The target was a VRR-NUC domain-containing protein from Actinomycetes.

Target sequence: MRERDLESQLVTAVKNAGGIAPKWTSPGLDGVPDRIILLPGGLIAFVELKAPGQTPRPLQHHRLHQLQTLGFTATWINHPNQIPTLLNQLLESGH

Starting nanobody, numbered sequentially along the chain: QVQLVESGGGSVQAGGSLRLSCAASGNIDYINTMGWFRQAPGKEREGVAALGTGNGRTYYADSVKGRFTVSLDNAKNTVYLQMNSLKPEDTALYYCAASQMNARLTPDSADLMHYWGQGTQVTVSA

Co-folded model of the target and the binder:
């Protein structure tokens, strides 16, 4: 499975949950997560996507940590079975 | 990369106690959750106990509440599972796990763990 296949599955799952998952493009800040998850109720998460067996580069880990320090949900995934669990936990946090 | 090494498993009679340790090393500054999962033969892996490394919040499976305690020694980057009043149904291979996400631990939250140890066997005799 390629990273873009995982990305497509995330986007579809977010859409099925009533949200959108736009790409985050940031020319002035390197290493930002690939996608922003936006769900009904003002729920937000930042997600870095990797191919199976791959992990984020150090700068990408640092960016995820920065977002978490600001209080946002931010993580990385490299397997499609992580998608439903992530979305369920995000939706549960919103009550 | 993060490495997790479990120790402290063994055999004990019902009613006994064991303490598991999980030492974390490598790029651990970004880890937000550490916890314990277990898998008995023929069963699915299930969450046992976990702890948020920044906020100290703990989670316990209903089957272990009041008997197991999870704790963290920040100076040693080691999470512990104190298991008291052990029962034969606690027999399993116990895994340490860690995640960069501060995820709630539910029975199926194993999917959100980014790093896993090799496991340590706990066997409880009737």
């Amino acid at each position: 499975m390629r990273e873009r296949d995982l990305e497509s599955q995330l986007v579809t799952a977010v859409k099925n949950a009533g949200g959108i998952a736009p790409k985050w493009t940031s020319p002035g800040l390197d290493g930002v997560p690939d996608r922003i998850i936006l769900l009904p109720g003002g729920l937000i998460a930042f997600v870095e996507l990797k191919a199976p067996g791959q992990t984020p580069r150090p700068l990408q880990h640092h960016r995820l940590h920065q977002l978490q320090t600001l209080g946002f949900t931010a993580t990385w995934i490299n397997h499609p079975n992580q998608i439903p669990t992530l979305l369920n936990q995000l939706l549960e946090s919103g009550h | 990369q993060v490495q997790l090494v479990e120790s402290g498993g063994g055999s004990v009679q019902a009613g006994g106690s064991l303490r598991l340790s999980c030492a974390a090393s490598g790029n651990i500054d970004y880890i937000n959750t550490m916890g314990w999962f277990r898998q008995a033969p023929g069963k699915e892996r299930e969450g046992v106990a976990a702890l948020g490394t920044g906020n100290g919040r703990t989670y316990y499976a209903d089957s272990v509440k009041g008997r197991f305690t999870v704790s963290l020694d920040n100076a040693k980057n080691t999470v512990y599972l104190q298991m008291n009043s052990l029962k034969p149904e606690d027999t399993a291979l116990y895994y340490c796990a860690a995640s960069q996400m501060n995820a709630r631990l539910t029975p199926d939250s194993a999917d959100l763990m980014h790093y896993w140890g090799q496991g340590t066997q706990v066997t409880v005799s009737a």

All structures and binding outcomes described here were computed, and none was measured.

The first trial combined Y30A and A103K. The binder's Tyr30, in CDR1, had packed against the target's helical His61, His62 and His65, while Ala103, in CDR3, grazed its Gln89. Against the target, the pair made for a worse predicted binder. No reliable pose emerged, so neither the lost ring nor the added charge could be singled out.

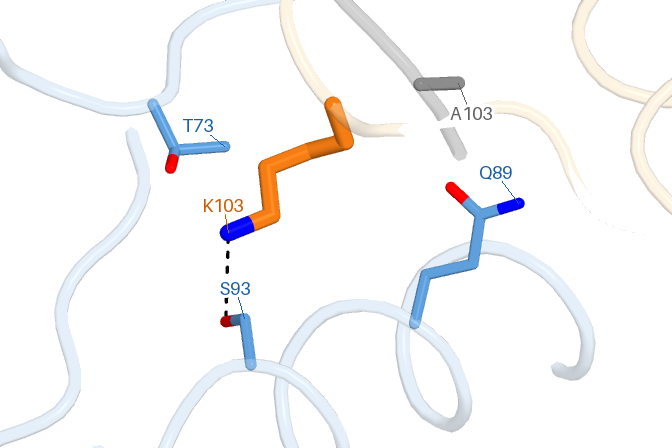
A103K beside the target's Thr73, Gln89 and Ser93, with the old side chain gray, the new one orange and target residues blue. Throughout, dashed lines are the polar contacts of just the one model drawn; the text counts only contacts that most of the models share.

D29Y, Q100F and M101I came next. Asp29 had brushed the target's His65, Gln100 had hydrogen-bonded to its His61, Gln68 and Trp76, and Met101 had rested on its Thr75 and Leu86. The computed verdict was a large loss. The pose was uncertain, although phenylalanine could not have reproduced the side-chain hydrogen bonds of Gln100.

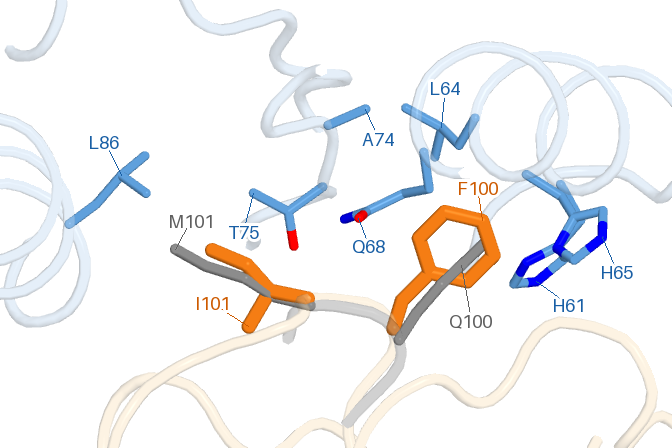
Q100F and M101I near the target's His61, Leu64, Gln68, Thr75 and Leu86.

M101G alone removed the side chain lying on the target's Thr75 and Leu86. The model indicated a stronger interface, and the variant became the running best. Gly101 made little contact, but the binder's Asn102 now packed on the target's Thr73 and bonded to its Ala74 backbone, while Gln100 lost its bonds to His61. Glycine probably let CDR3 settle against the target's strand.

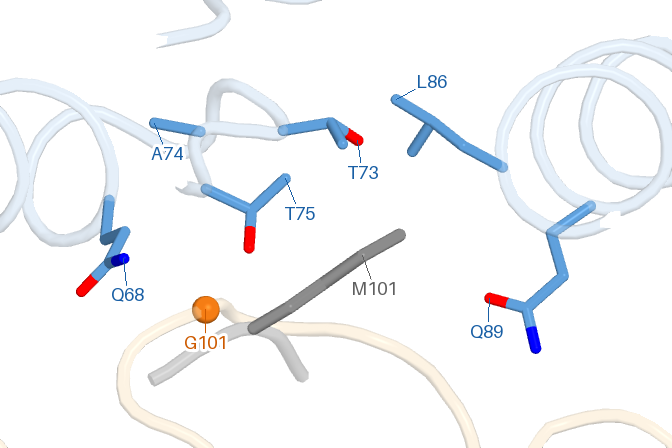
M101G with the target's Gln68, Thr73, Ala74, Thr75 and Leu86.

G54R was paired with R104D. Gly54, in CDR2, had no stable contact, whereas Arg104 formed a salt bridge with the target's Glu92 and a backbone hydrogen bond to its Gln89. The pair made for a better predicted binder and was carried forward. Arg54 hydrogen-bonded to the target's His65 and Gln68, and Asp104 kept only the backbone bond. The long reach of arginine may have outweighed the lost salt bridge.

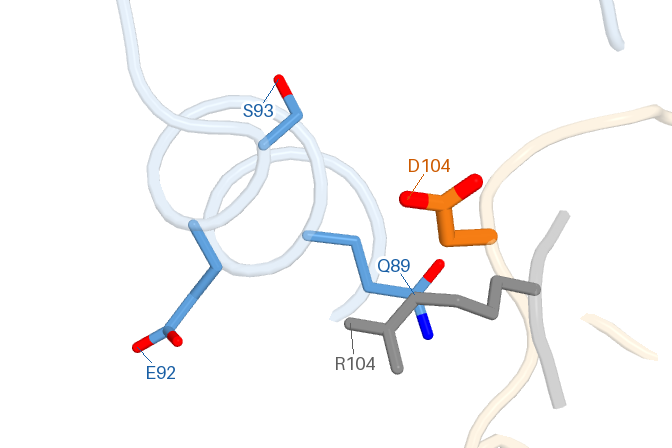
R104D beside the target's Gln89, Glu92 and Ser93.

R54G, Q100F and D104N altered the residues bonded to the target's His65 and Gln68, its Gln68 and Trp76, and its Gln89, respectively. The predicted result was a heavy loss. No dependable pose was obtained, but the removal of polar side chains at 54 and 100 was a plausible cause.

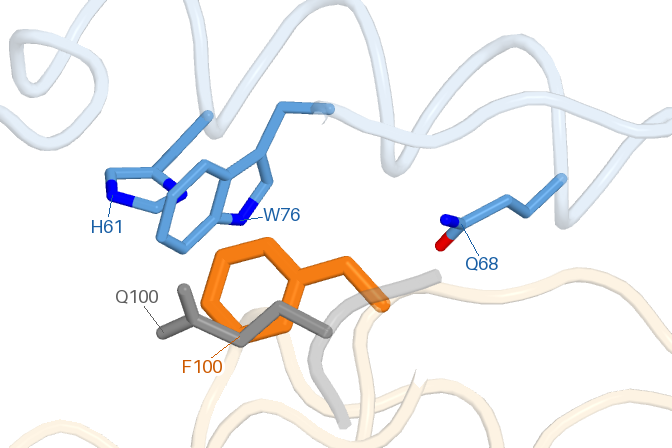
Q100F with the target's His61, Gln68 and Trp76.

Y30F and R54V changed the tyrosine on the target's three histidines and the arginine on its His65 and Gln68. According to the model, they greatly weakened the interface. Phe30 retained all three partners, whereas Val54 scarcely reached His65. This pointed to the missing arginine, although neither mutation was tested alone.

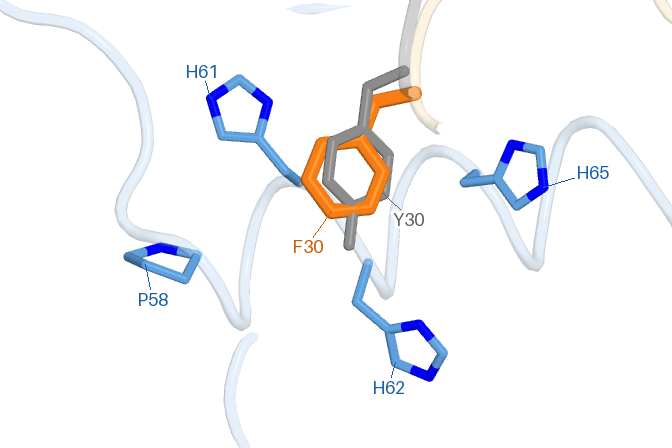
Y30F against the target's Pro58, His61, His62 and His65.

Y30M and D104E replaced the same tyrosine and the aspartate whose backbone bonded to the target's Gln89. They made for a far worse predicted binder. Without a trustworthy pose the cause remained open, though flexible methionine might have suited the histidines less than a flat ring.

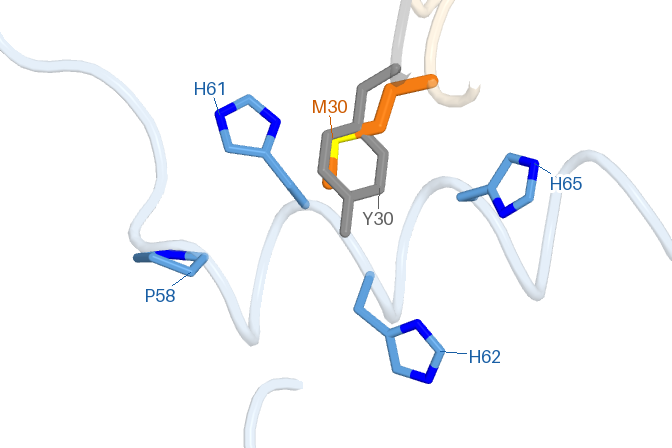
Y30M with the target's Pro58, His61, His62 and His65.

A103L and L105W enlarged two CDR3 residues. Ala103 had lightly touched the target's Thr73, Leu86 and Gln89, and Leu105 had no lasting contact. The computed verdict was a gain, and both entered the running best. Leu103 packed on the target's Thr73, Thr75, Leu86 and Leu90, apparently filling a hydrophobic patch between strand and helix. Trp105 made no steady contact, so leucine was the likelier contributor.

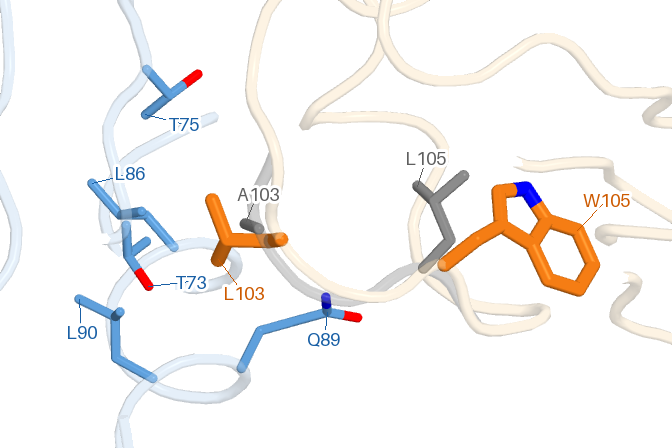
A103L and L105W near the target's Thr73, Thr75, Leu86 and Leu90.

N27I and Y30L changed CDR1, where Asn27 skimmed the target's His61 and Tyr30 covered the histidine cluster. The model indicated a weaker interface. Ile27 had no stable partner, and Leu30 kept His61 and His65 but lost His62, perhaps because an aliphatic group packed less well on histidine rings.

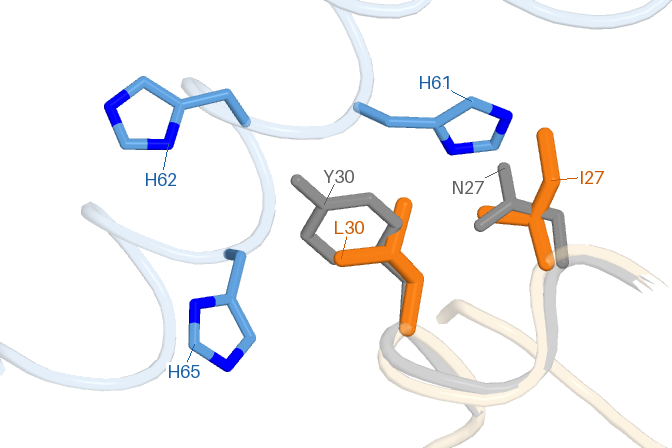
Y30L and N27I beside the target's His61, His62 and His65.

Y30W alone placed a larger ring where tyrosine met those histidines. It made for an essentially unchanged predicted binder, and the running best kept Tyr30. Trp30 packed on the target's His61 and His65, and its broad aromatic face may have compensated for losing His62.

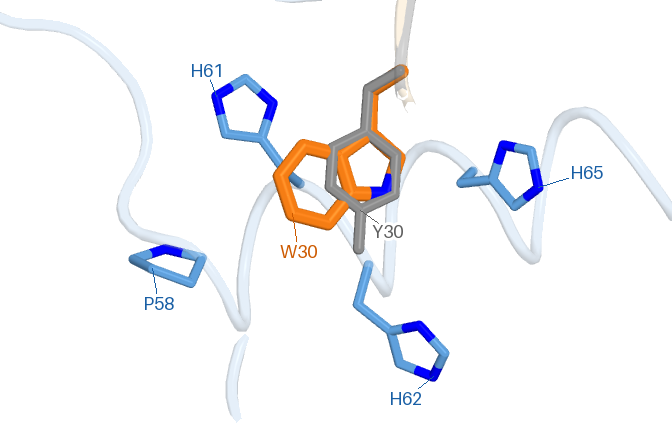
Y30W against the target's Pro58, His61, His62 and His65.

N32G removed a CDR1 side chain that hydrogen-bonded to the target's Gln68. The predicted outcome was a loss. Gly32 made no steady contact, and the binder's Asp104 and Tyr115 also parted from the target's Gln89 and Trp76. Despite new bonds elsewhere, nothing in this background seemed to make up for the asparagine.

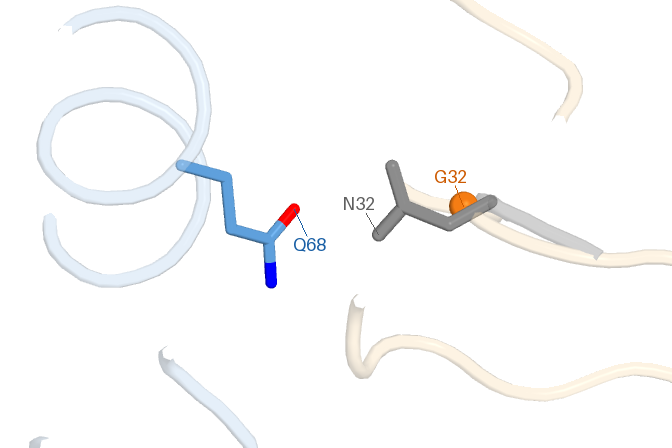
N32G beside the target's Gln68.

Y30Q substituted an amide for the ring on the target's histidines. In the model, it weakened the interface. Gln30 packed on and hydrogen-bonded to His61 but left His62 and His65, suggesting that a hydrogen bond was a poor exchange for aromatic packing.

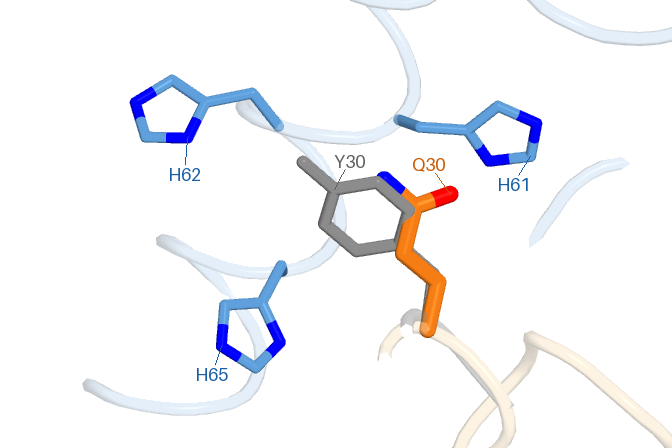
Y30Q with the target's His61, His62 and His65.

N102G, D104R and H114Y were tried together. Asn102 had packed on the target's Gln68 and Thr73 and bonded to its Phe72 and Ala74 backbone, Asp104 had bonded to its Gln89, and His114 had lain on its Trp76. The combination made for a much worse predicted binder. Arg104 regained the salt bridge to Glu92 and Tyr114 stayed on Trp76, but Gly102 made only a backbone bond to Thr75. Losing the asparagine's network was the most likely explanation.

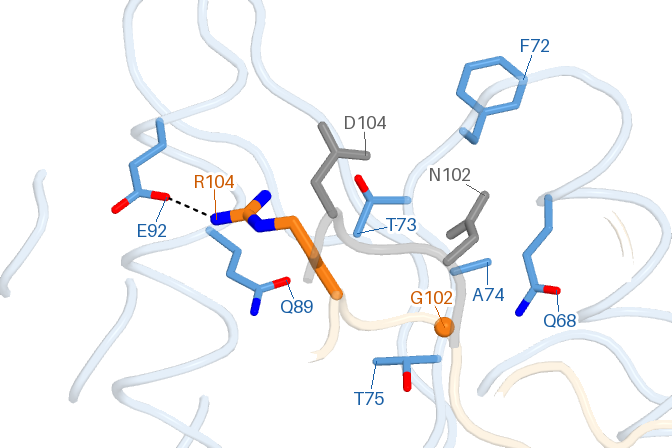
N102G and D104R with the target's Phe72, Thr73, Ala74, Gln89 and Glu92.

Y30W, R54G and Y115K replaced the tyrosine on the target's histidines, the arginine now bonded to its Thr69, and the tyrosine on its Trp76. The computed verdict was a large loss. Trp30 packed only on His61, Gly54 and Lys115 had no stable contacts, and the binder's residues 102 to 104 each lost an interaction. Since Y30W had been neutral alone, the other mutations were more suspect.

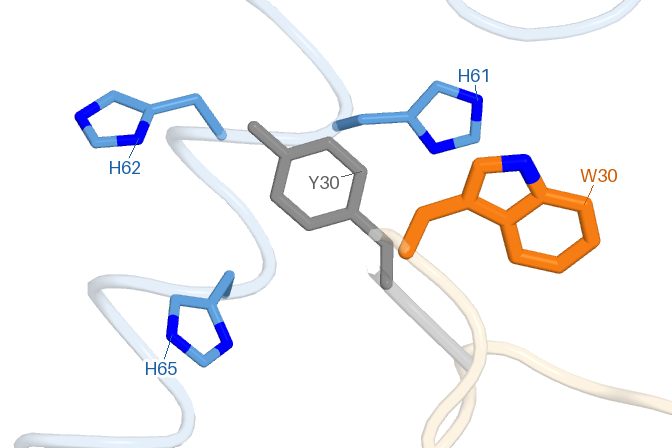
Y30W near the target's His61, His62 and His65.

N102D and L112F changed the asparagine on the target's Phe72 and Ala74 backbone and the leucine on its helical Thr85, Leu86 and Gln89. The model indicated a greatly weakened interface. No reliable pose was found. Aspartate could not have donated side-chain hydrogen bonds to backbone carbonyls, and phenylalanine may have crowded the helix.

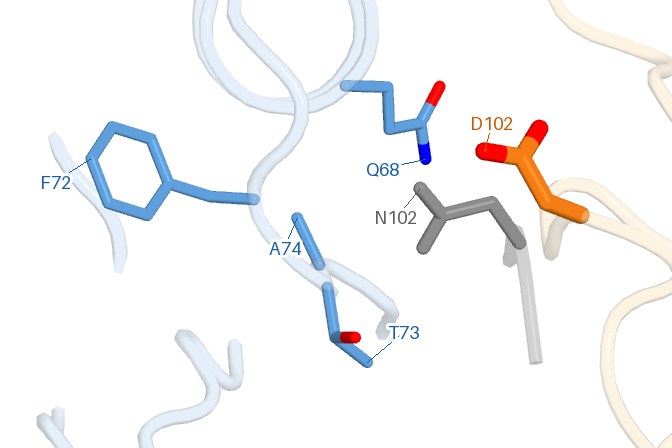
N102D, laid onto the earlier design's pose, with the target's Gln68, Phe72, Thr73 and Ala74.

Y30W, N32G and Q100E were then combined. Tyr30 had covered the target's histidines, Asn32 had bonded to its Gln68, and Gln100 to its Gln68 and Trp76. Together they made for a better predicted binder, which became the running best. Glu100 kept both bonds, added one to His61 and packed on Trp76, while Trp30 rested on His61 and the binder's Arg54 packed on Gln68. Because Y30W alone had been neutral and N32G unfavorable, the gain probably involved the carboxylate, a good acceptor for histidine and tryptophan NH groups, though the mutations may have cooperated.

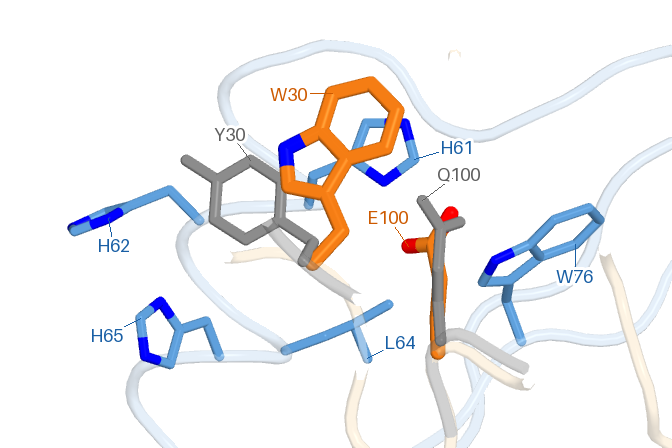
Q100E and Y30W with the target's His61, Leu64, His65 and Trp76.

S109F and L112M altered CDR3, where Ser109 hydrogen-bonded to the target's Gln89 and Leu112 packed on its Gln82, Thr85, Leu86 and Gln89. The predicted result was a large loss. Phe109 packed on Gln89 without the bond, Met112 lost Gln89, and the binder's Leu103 came away from the target's Thr75 and Leu90. The substitutions may have displaced the loop.

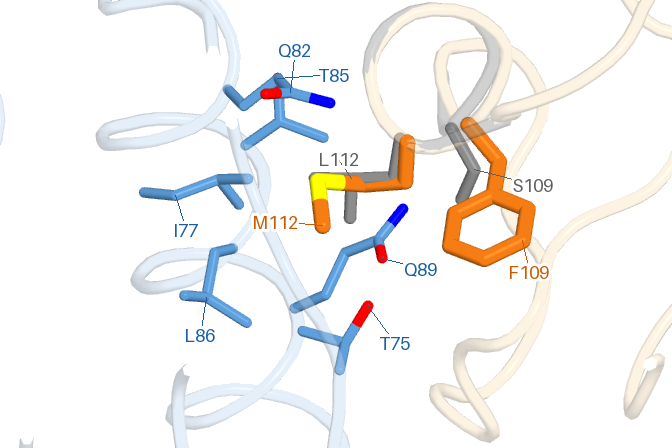
L112M and S109F beside the target's Gln82, Thr85, Leu86 and Gln89.

The best design overall carried Y30W, N32G, G54R, Q100E, M101G, A103L, R104D and L105W. It had a confidently modelled interface and was predicted to bind far better than the starting nanobody.

Its sequence was: QVQLVESGGGSVQAGGSLRLSCAASGNIDWIGTMGWFRQAPGKEREGVAALGTRNGRTYYADSVKGRFTVSLDNAKNTVYLQMNSLKPEDTALYYCAASEGNLDWTPDSADLMHYWGQGTQVTVSA

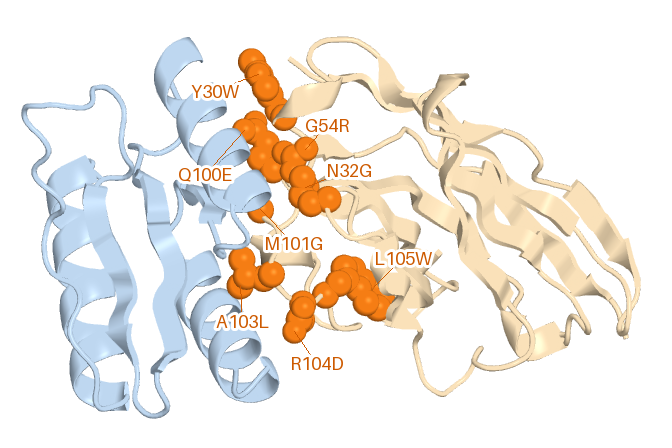
The final complex, with the target pale blue, the binder pale orange and side chains differing from the start as orange spheres.

Overall, the predictions favored an interface carried mainly by CDR3. Glutamate at binder position 100 linked the target's His61 and Trp76, glycine at 101 appeared to free the loop, and asparagine at 102 bonded to the target's backbone. Leucines at 103 and 112 packed around the target's Leu86, while Ser109 bonded to its Gln89 and His114 lay on its Trp76. Outside CDR3, the predictions favored tyrosine or tryptophan at 30 against His61, and arginine at 54 reaching His65 and Gln68.

They disfavored non-aromatic residues at 30 and the removal of Asn32 on its own. Short side chains at 54, phenylalanine at 100 and replacements of Asn102, Ser109 or Leu112 also accompanied large predicted losses, although always alongside other mutations. A salt bridge to the target's Glu92 appeared dispensable.